The target was a flowering-plant glucose-6-phosphate 1-epimerase: MTYRFEFRLRVALGPKGDLFLTSRIRNTNTDGKPFSFTFAYHTYFSVSDISEVRIEGLETMDYFDNLKGKERFTEQGDALVFESEIDKVYLDTPPKIAIIDHEKKRTFVLRKDGLPDAVVWNPWERRSKTILDFGDEEYKHMLCVEPAAVEKPITLKPGEEWKGRLELSAVPSSYYSGQLDPDKVLHG

The starting binder was a nanobody of 118 residues: QVQLVESGGGMVQPGGSLRLSCAASGWIFRTFAMSWVRRAPGKGPEWVSTISPYIGTTNYADSVKGRFTISRDNAKNTLYLQMNSLKPEDTALYYCAALGIMNRPEHWGQGTQVTVSS

This is the structural model for those sequences.
Amino acid sequence: MTYRFEFRLRVALGPKGDLFLTSRIRNTNTDGKPFSFTFAYHTYFSVSDISEVRIEGLETMDYFDNLKGKERFTEQGDALVFESEIDKVYLDTPPKIAIIDHEKKRTFVLRKDGLPDAVVWNPWERRSKTILDFGDEEYKHMLCVEPAAVEKPITLKPGEEWKGRLELSAVPSSYYSGQLDPDKVLHG
Amino acid sequence: QVQLVESGGGMVQPGGSLRLSCAASGWIFRTFAMSWVRRAPGKGPEWVSTISPYIGTTNYADSVKGRFTISRDNAKNTLYLQMNSLKPEDTALYYCAALGIMNRPEHWGQGTQVTVSS
Repeated sequence: MTYRFEFRLRVALGPKGDLFLTSRIRNTNTDGKPFSFTFAYHTYFSVSDISEVRIEGLETMDYFDNLKGKERFTEQGDALVFESEIDKVYLDTPPKIAIIDHEKKRTFVLRKDGLPDAVVWNPWERRSKTILDFGDEEYKHMLCVEPAAVEKPITLKPGEEWKGRLELSAVPSSYYSGQLDPDKVLHG
Repeated sequence: QVQLVESGGGMVQPGGSLRLSCAASGWIFRTFAMSWVRRAPGKGPEWVSTISPYIGTTNYADSVKGRFTISRDNAKNTLYLQMNSLKPEDTALYYCAALGIMNRPEHWGQGTQVTVSS
């Protein structure tokens, strides 16, 4: 299958080291054919200890659980914590997601546009042993939170353009007593 | 980075069944859309089926709808094609492919031969 398209990626660094990604895909077919695609930024975060990491901003969201037959569930917790392998596709999430690393007292803030979904993945110990090019202990220091458009593929008619945007920042945080204010992290 | 190895091909009578496997290496298998493509003797490549990453949406060529089922198991880094009610026209070398940007095939296996004859 052959598509005619233009893909543009812009990468920018802000004055405080924030990372901005803007992706644009335009259908340049001249024969009237539309096409569809899915998209994800495969963002890999280095964390100090996955067992001390929380994700906030996904509460009450529906997700597909790839470890449970891709069944649909609703997030019941106030935050996502890590005690085993996670491979979840969260649907129609808020644009802002916080990854809180308690050991480093640091929060990654992820802001997305044009990317309604978020994939959360950590292979944990057992999966790590089955993956080539992946050390058995690397799961402890990594987390994937992937802004995506995967539930509903994007369809472009000739001349139409899709824009996806990701903004990544790191801010100081402290979460010793469970008193962290999610609204300040998620809205600040 | 991604290496693909197909298996499960062989000879089968019309009406029979086969299950093809594609073993992938590399930790990013779960992020790829995956396809089966076949090449009959003397013909160009023909798309058979695609399964999306994450959600697992499946699509099939009209010639195989209702007879073939694509699936994936991310825990085992394996793509499958269950082929039922096989016809002589299904005789081909079957490749798995990992799809990159805009569903363009970027990684291919070596193929596994399926022969359907009396």

The site lay across strands and loops of the target. From the binder's CDR1, W27 rested against target W121 and I131, R30 reached target W121 and E146, and T31 met target H42. From CDR2, Y54 and I55 shared a patch around target V89 and V150. From CDR3, I101 touched target F7, and M102 sat among target F5, I25, F35 and F37.

Residues are numbered sequentially along each chain, not by an antibody scheme. Each mutant was built from, and compared with, the best design up to that point, called the reference. All structures and outcomes here were computed, and none was checked by experiment.

The takeaway for R30K was that predicted binding deteriorated. In the reference, binder R30 lay against target W121 and formed a salt bridge with target E146. Lysine kept the charge but lacked arginine's reach and flat guanidinium group, which suggested that charge alone was not enough here. The mutant could not be placed reliably, so its own contacts were unknown.

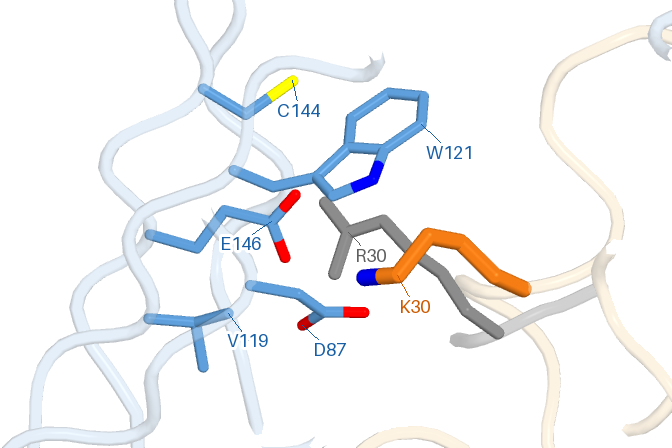
Binder edit R30K beside target W121 and E146, with the old side chain in gray, the new one in orange and target residues in blue. Here and below, any dashes link polar atoms that lie close in one sampled model; the text follows the consensus of the predictions, so the two can differ.

Under R30K+M102E, the binder's modelled affinity moved downward. Besides replacing the arginine again, this mutant put a carboxylate where binder M102 had nestled among target F5, I25, F35 and F37. Burying a charge in such oily surroundings is usually costly. However, no dependable structure emerged, and R30K was already unfavorable, so the share due to M102E stayed open.

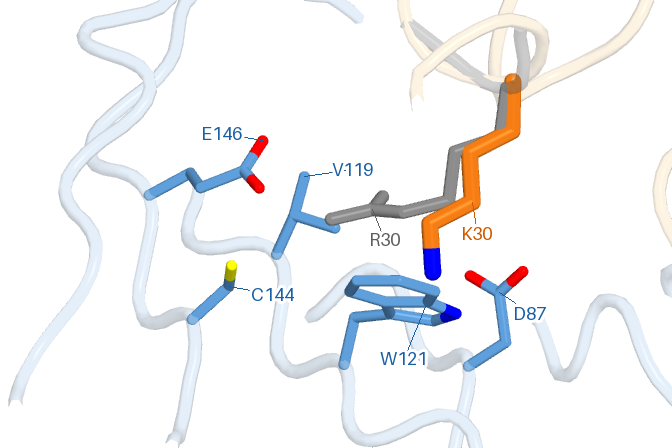
The R30K edit of R30K+M102E, laid onto the earlier pose near target W121 and E146.

Taken alone, I55W was predicted to bind less tightly than the reference. Binder I55 had fitted against target F64, V89, V150 and E151. Tryptophan is also hydrophobic, but its broad, rigid ring may have been too large for that space. Without a trustworthy placement of the mutant, crowding remained an inference.

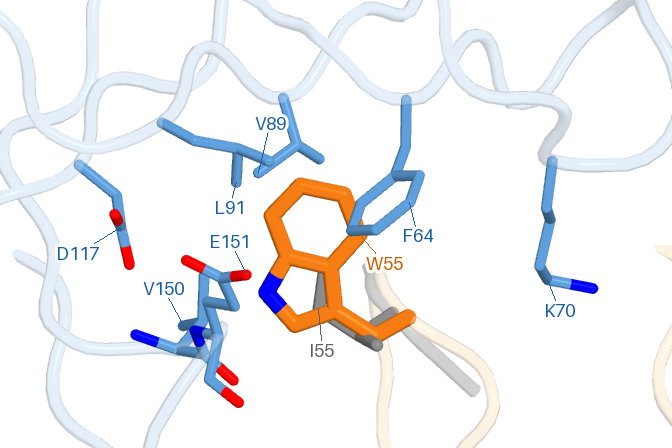
I55W overlaid on the earlier pose, among target F64, V89, V150 and E151.

For Y54W, the verdict was weaker computed binding. Binder Y54 had pressed its ring against target V89, V119 and V150 while hydrogen bonding to target E146. Tryptophan preserved the aromatic character but added bulk and removed the hydroxyl, and either change could have spoiled the fit. How the mutant sat on the target was unresolved.

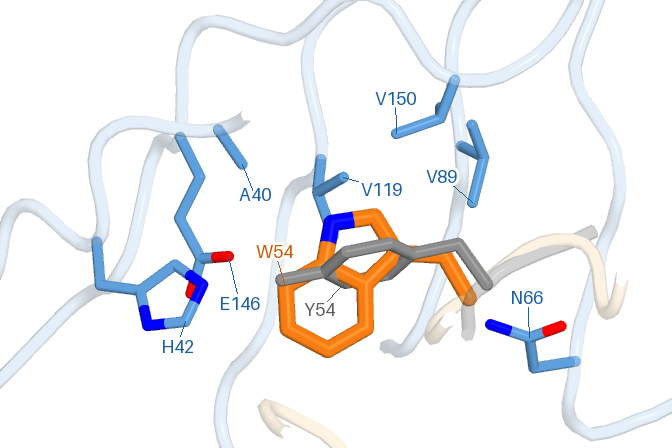
Y54W with target V89, V119, E146 and V150.

With R30H, the expected affinity fell. Histidine is shorter than arginine and mostly uncharged at neutral pH, so it was a poor candidate to cover target W121 while pairing with target E146. No clear binding mode was found, but together with the lysine result this pointed to a need for both the shape and the charge of arginine.

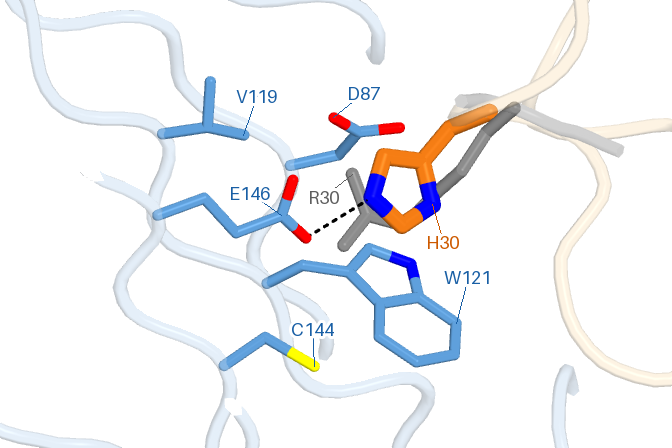
R30H next to target V119, W121 and E146.

As a pair, W27F+I55T was modelled as binding less tightly than the reference. The first edit shrank the binder ring that had covered target W121 and I131. The second brought a smaller, polar side chain to the patch around target F64 and V89. Both plausibly gave up nonpolar contact, but the mutant's position was uncertain and the effects could not be separated.

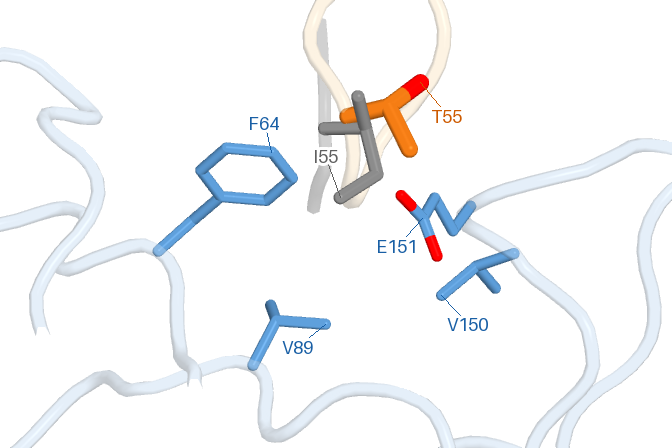
The I55T edit of W27F+I55T, set on the earlier pose with target F64, V89, V150 and E151.

The result for I55A+N103G was a decline in predicted binding. Alanine removed most of the side chain that binder I55 had laid against target F64, V89 and V150. Binder N103 had only grazed target S36, although glycine there could have loosened CDR3. Lost packing at position 55 was the simpler explanation, but there was no reliable structure or single-edit mutant to confirm it.

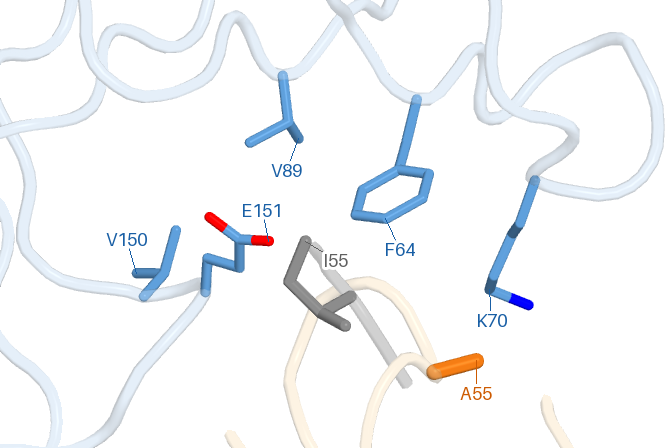
The I55A edit of I55A+N103G, superimposed on the earlier pose near target F64, V89 and V150.

Under W27F+T31H, computed affinity dropped. Phenylalanine again offered less surface to target W121 and I131, while histidine put a larger ring where binder T31 had met target H42. The complex was too uncertain to interpret, and the pairing left the effect of T31H itself unknown. The starting design was still the reference.

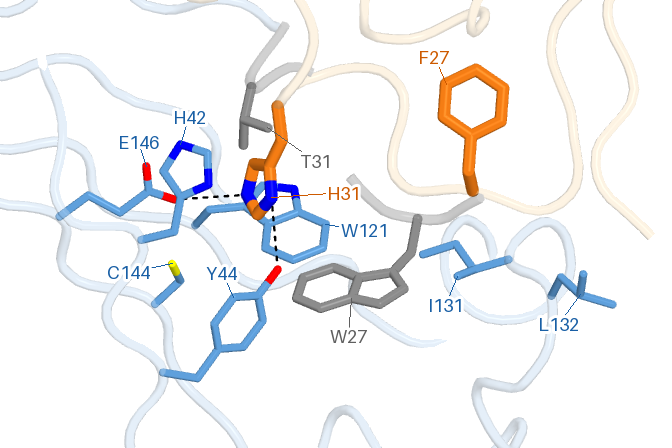
W27F+T31H with target H42, Y44, W121 and I131.

On its own, M102V was predicted to bind more tightly than the reference. Valine kept methionine's contacts with target F5, F35 and F37, and touched target Y3 in place of I25. A compact, branched side chain may have suited this aromatic cluster while losing less freedom on binding. Elsewhere, binder Y54 gained packing against target A40 and E146, binder framework residue A75 reached target R127, and binder I55 lost target E151, so a small resettling of the nanobody may also have contributed. M102V was carried forward.

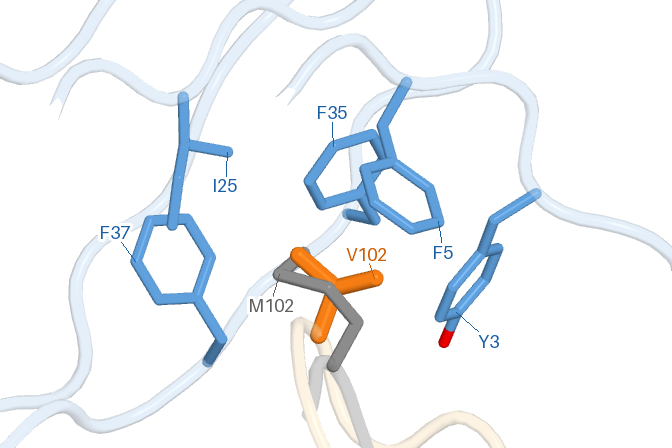
M102V among target Y3, F5, I25, F35 and F37.

The takeaway for W27F was that modelled binding deteriorated sharply. In the new reference, binder W27 lay against target Y44, W121 and F134. The mutant had no dependable placement, but the smaller phenyl ring probably could not span that aromatic group as the indole had. This isolated an edit previously seen only in pairs, and suggested that ring size mattered.

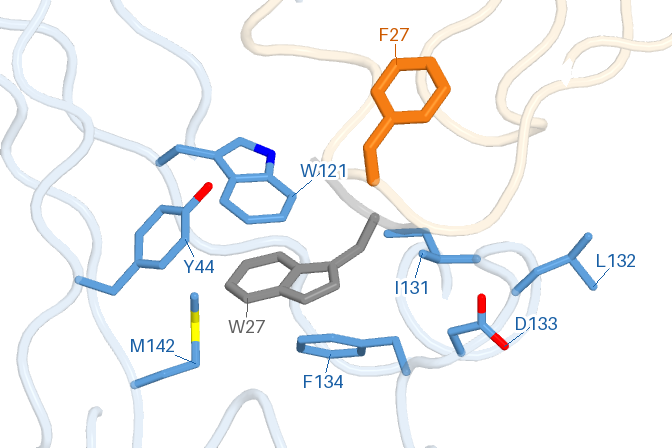
W27F laid onto the earlier pose, beside target Y44, W121 and F134.

Under I101G, predicted affinity moved steeply downward. Binder I101 had leaned on target F5 and F7, next to the cluster occupied by binder V102. Glycine removed that side chain and made the backbone more flexible. Either could have undermined the hold of CDR3, and no credible bound structure was available to distinguish them.

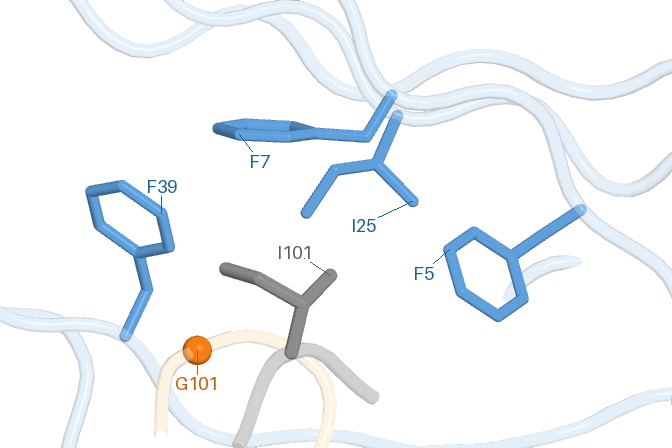
I101G near target F5, F7, I25 and F39.

By itself, Y54N was expected to bind far less tightly than the reference. Binder Y54 had contacted target A40, V119 and V150, packed against and hydrogen bonded to target E146, and made a backbone hydrogen bond with target N66. Asparagine can form hydrogen bonds too, but was probably too short and polar to fill the ring's place. Its actual contacts could not be established.

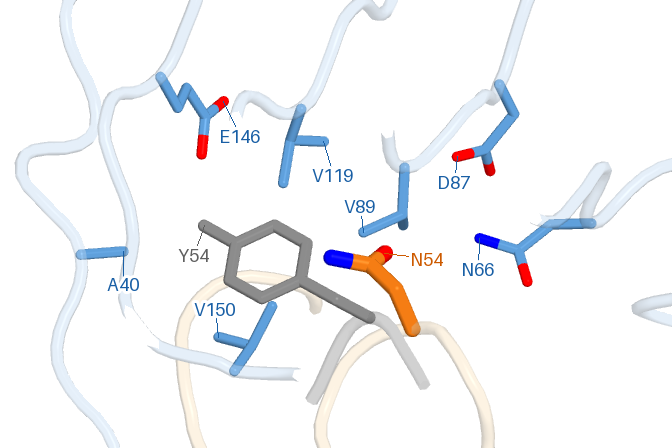
Y54N overlaid on the earlier pose with target A40, N66, V119, E146 and V150.

For R104Q, the upshot was improved binding in the prediction. Both the old arginine and the new glutamine in the binder's CDR3 rested on target F5, so the contacts did not explain the gain. A neutral amide may simply have been easier to hold beside a hydrophobic surface. R104Q joined M102V in the reference.

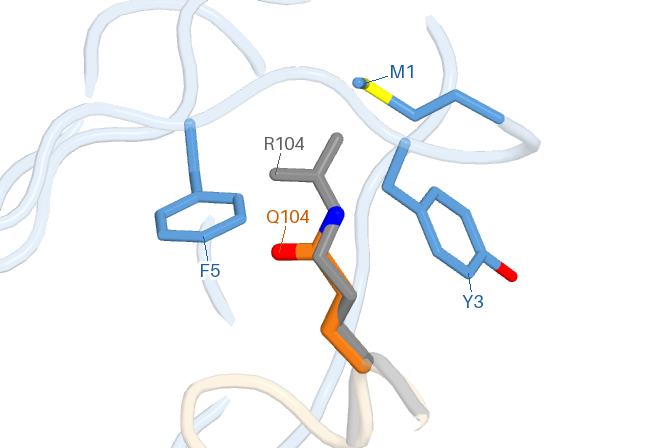
R104Q beside target M1, Y3 and F5.

With Y54T+Q104I, computed affinity fell a long way. Binder Y54 had been packed against target A40, V119 and V150, with hydrogen bonds to target H42 and E146 and backbone hydrogen bonds with target N66 and K70. Threonine was unlikely to sustain that network, in keeping with the other replacements of this tyrosine. Isoleucine in place of binder Q104, beside target F5, could not be judged separately, and the mutant's orientation was unclear.

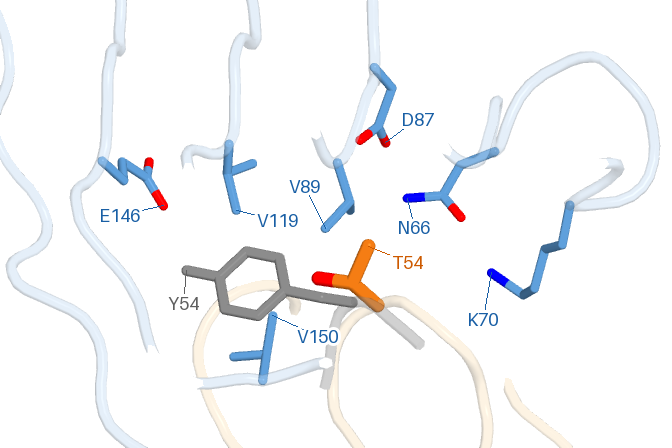
The Y54T edit of Y54T+Q104I, set on the earlier pose near target N66, V119, E146 and V150.

Taken together, I55T+Q104R gave a mutant predicted to bind much less tightly than the reference. Threonine brought a hydroxyl to the nonpolar patch of target F64, V89 and V150, while arginine undid the favorable edit next to target F5. Both probably contributed, though no firm model of the complex showed how.

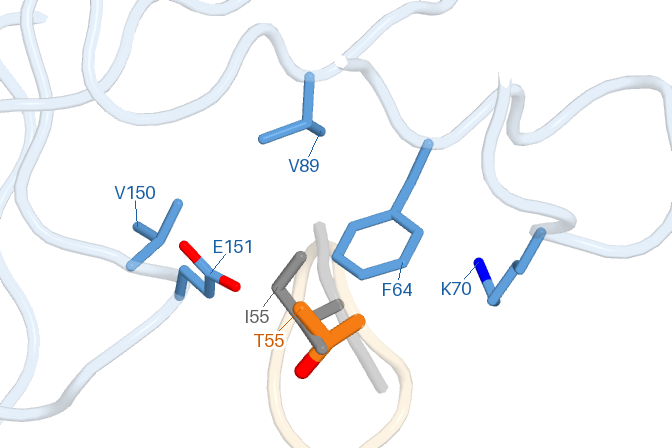
The I55T edit of I55T+Q104R, superimposed on the earlier pose with target F64, V89 and V150.

The takeaway for G26I+G56E was that predicted binding improved. Binder G56 had made no lasting contact, whereas E56 lay against target K70 and formed a salt bridge with it. Binder G26 had only brushed target L132, and I26 found no consistent partner. Contacts were also gained between binder W27 and target F134, binder I55 and target E151, and binder V102 and target Y3. The salt bridge was the most visible explanation, but neither edit was tried alone. Both were kept.

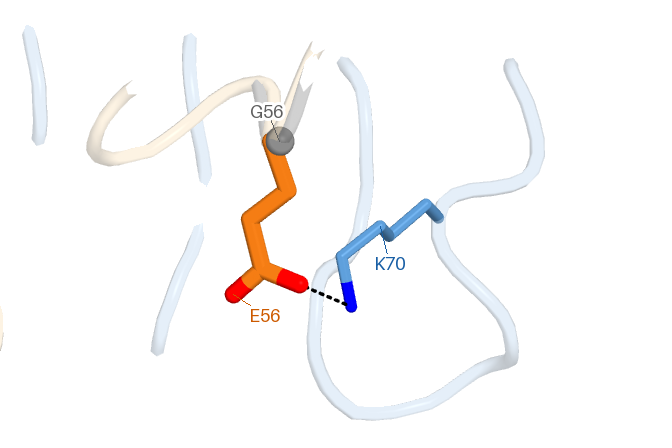
The G56E edit of G26I+G56E beside target K70.

The best design overall carried G26I+G56E+M102V+R104Q: QVQLVESGGGMVQPGGSLRLSCAASIWIFRTFAMSWVRRAPGKGPEWVSTISPYIETTNYADSVKGRFTISRDNAKNTLYLQMNSLKPEDTALYYCAALGIVNQPEHWGQGTQVTVSS

Its predicted binding was far better than that of the starting nanobody, and its interface was modelled with moderate confidence.

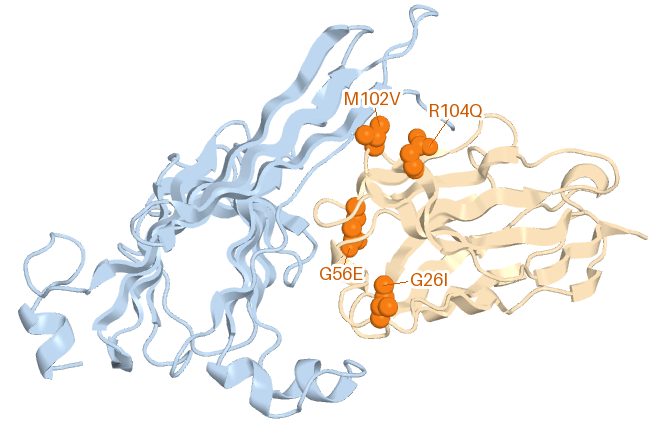
The whole final complex, with the target in pale blue, the binder in pale orange and the side chains changed from the start as orange spheres.

For this target, the predictions favored hydrophobic contact from all three binder loops, supported by well-placed polar groups. In CDR1, they preferred tryptophan at 27 against target Y44, W121, I131 and F134, and arginine at 30 to cover target W121 and pair with target E146. In CDR2, they preferred tyrosine at 54, which combined ring packing with hydrogen bonds to target H42 and E146, and isoleucine at 55 against target F64, V89 and V150. Glutamate at 56 facing target K70 looked useful, though it was only assessed alongside binder I26. In CDR3, the aromatic surface around target F5 was best served by isoleucine at 101, valine at 102 and glutamine rather than arginine at 104.

The clearest binder changes to avoid, by the same predictions, were a smaller ring at 27, a short polar residue at 54 and glycine at 101. Lysine or histidine at 30 and tryptophan at 54 or 55 were also disfavored. Small residues at 55 and a negative charge at 102 looked risky, but that evidence came only from paired edits.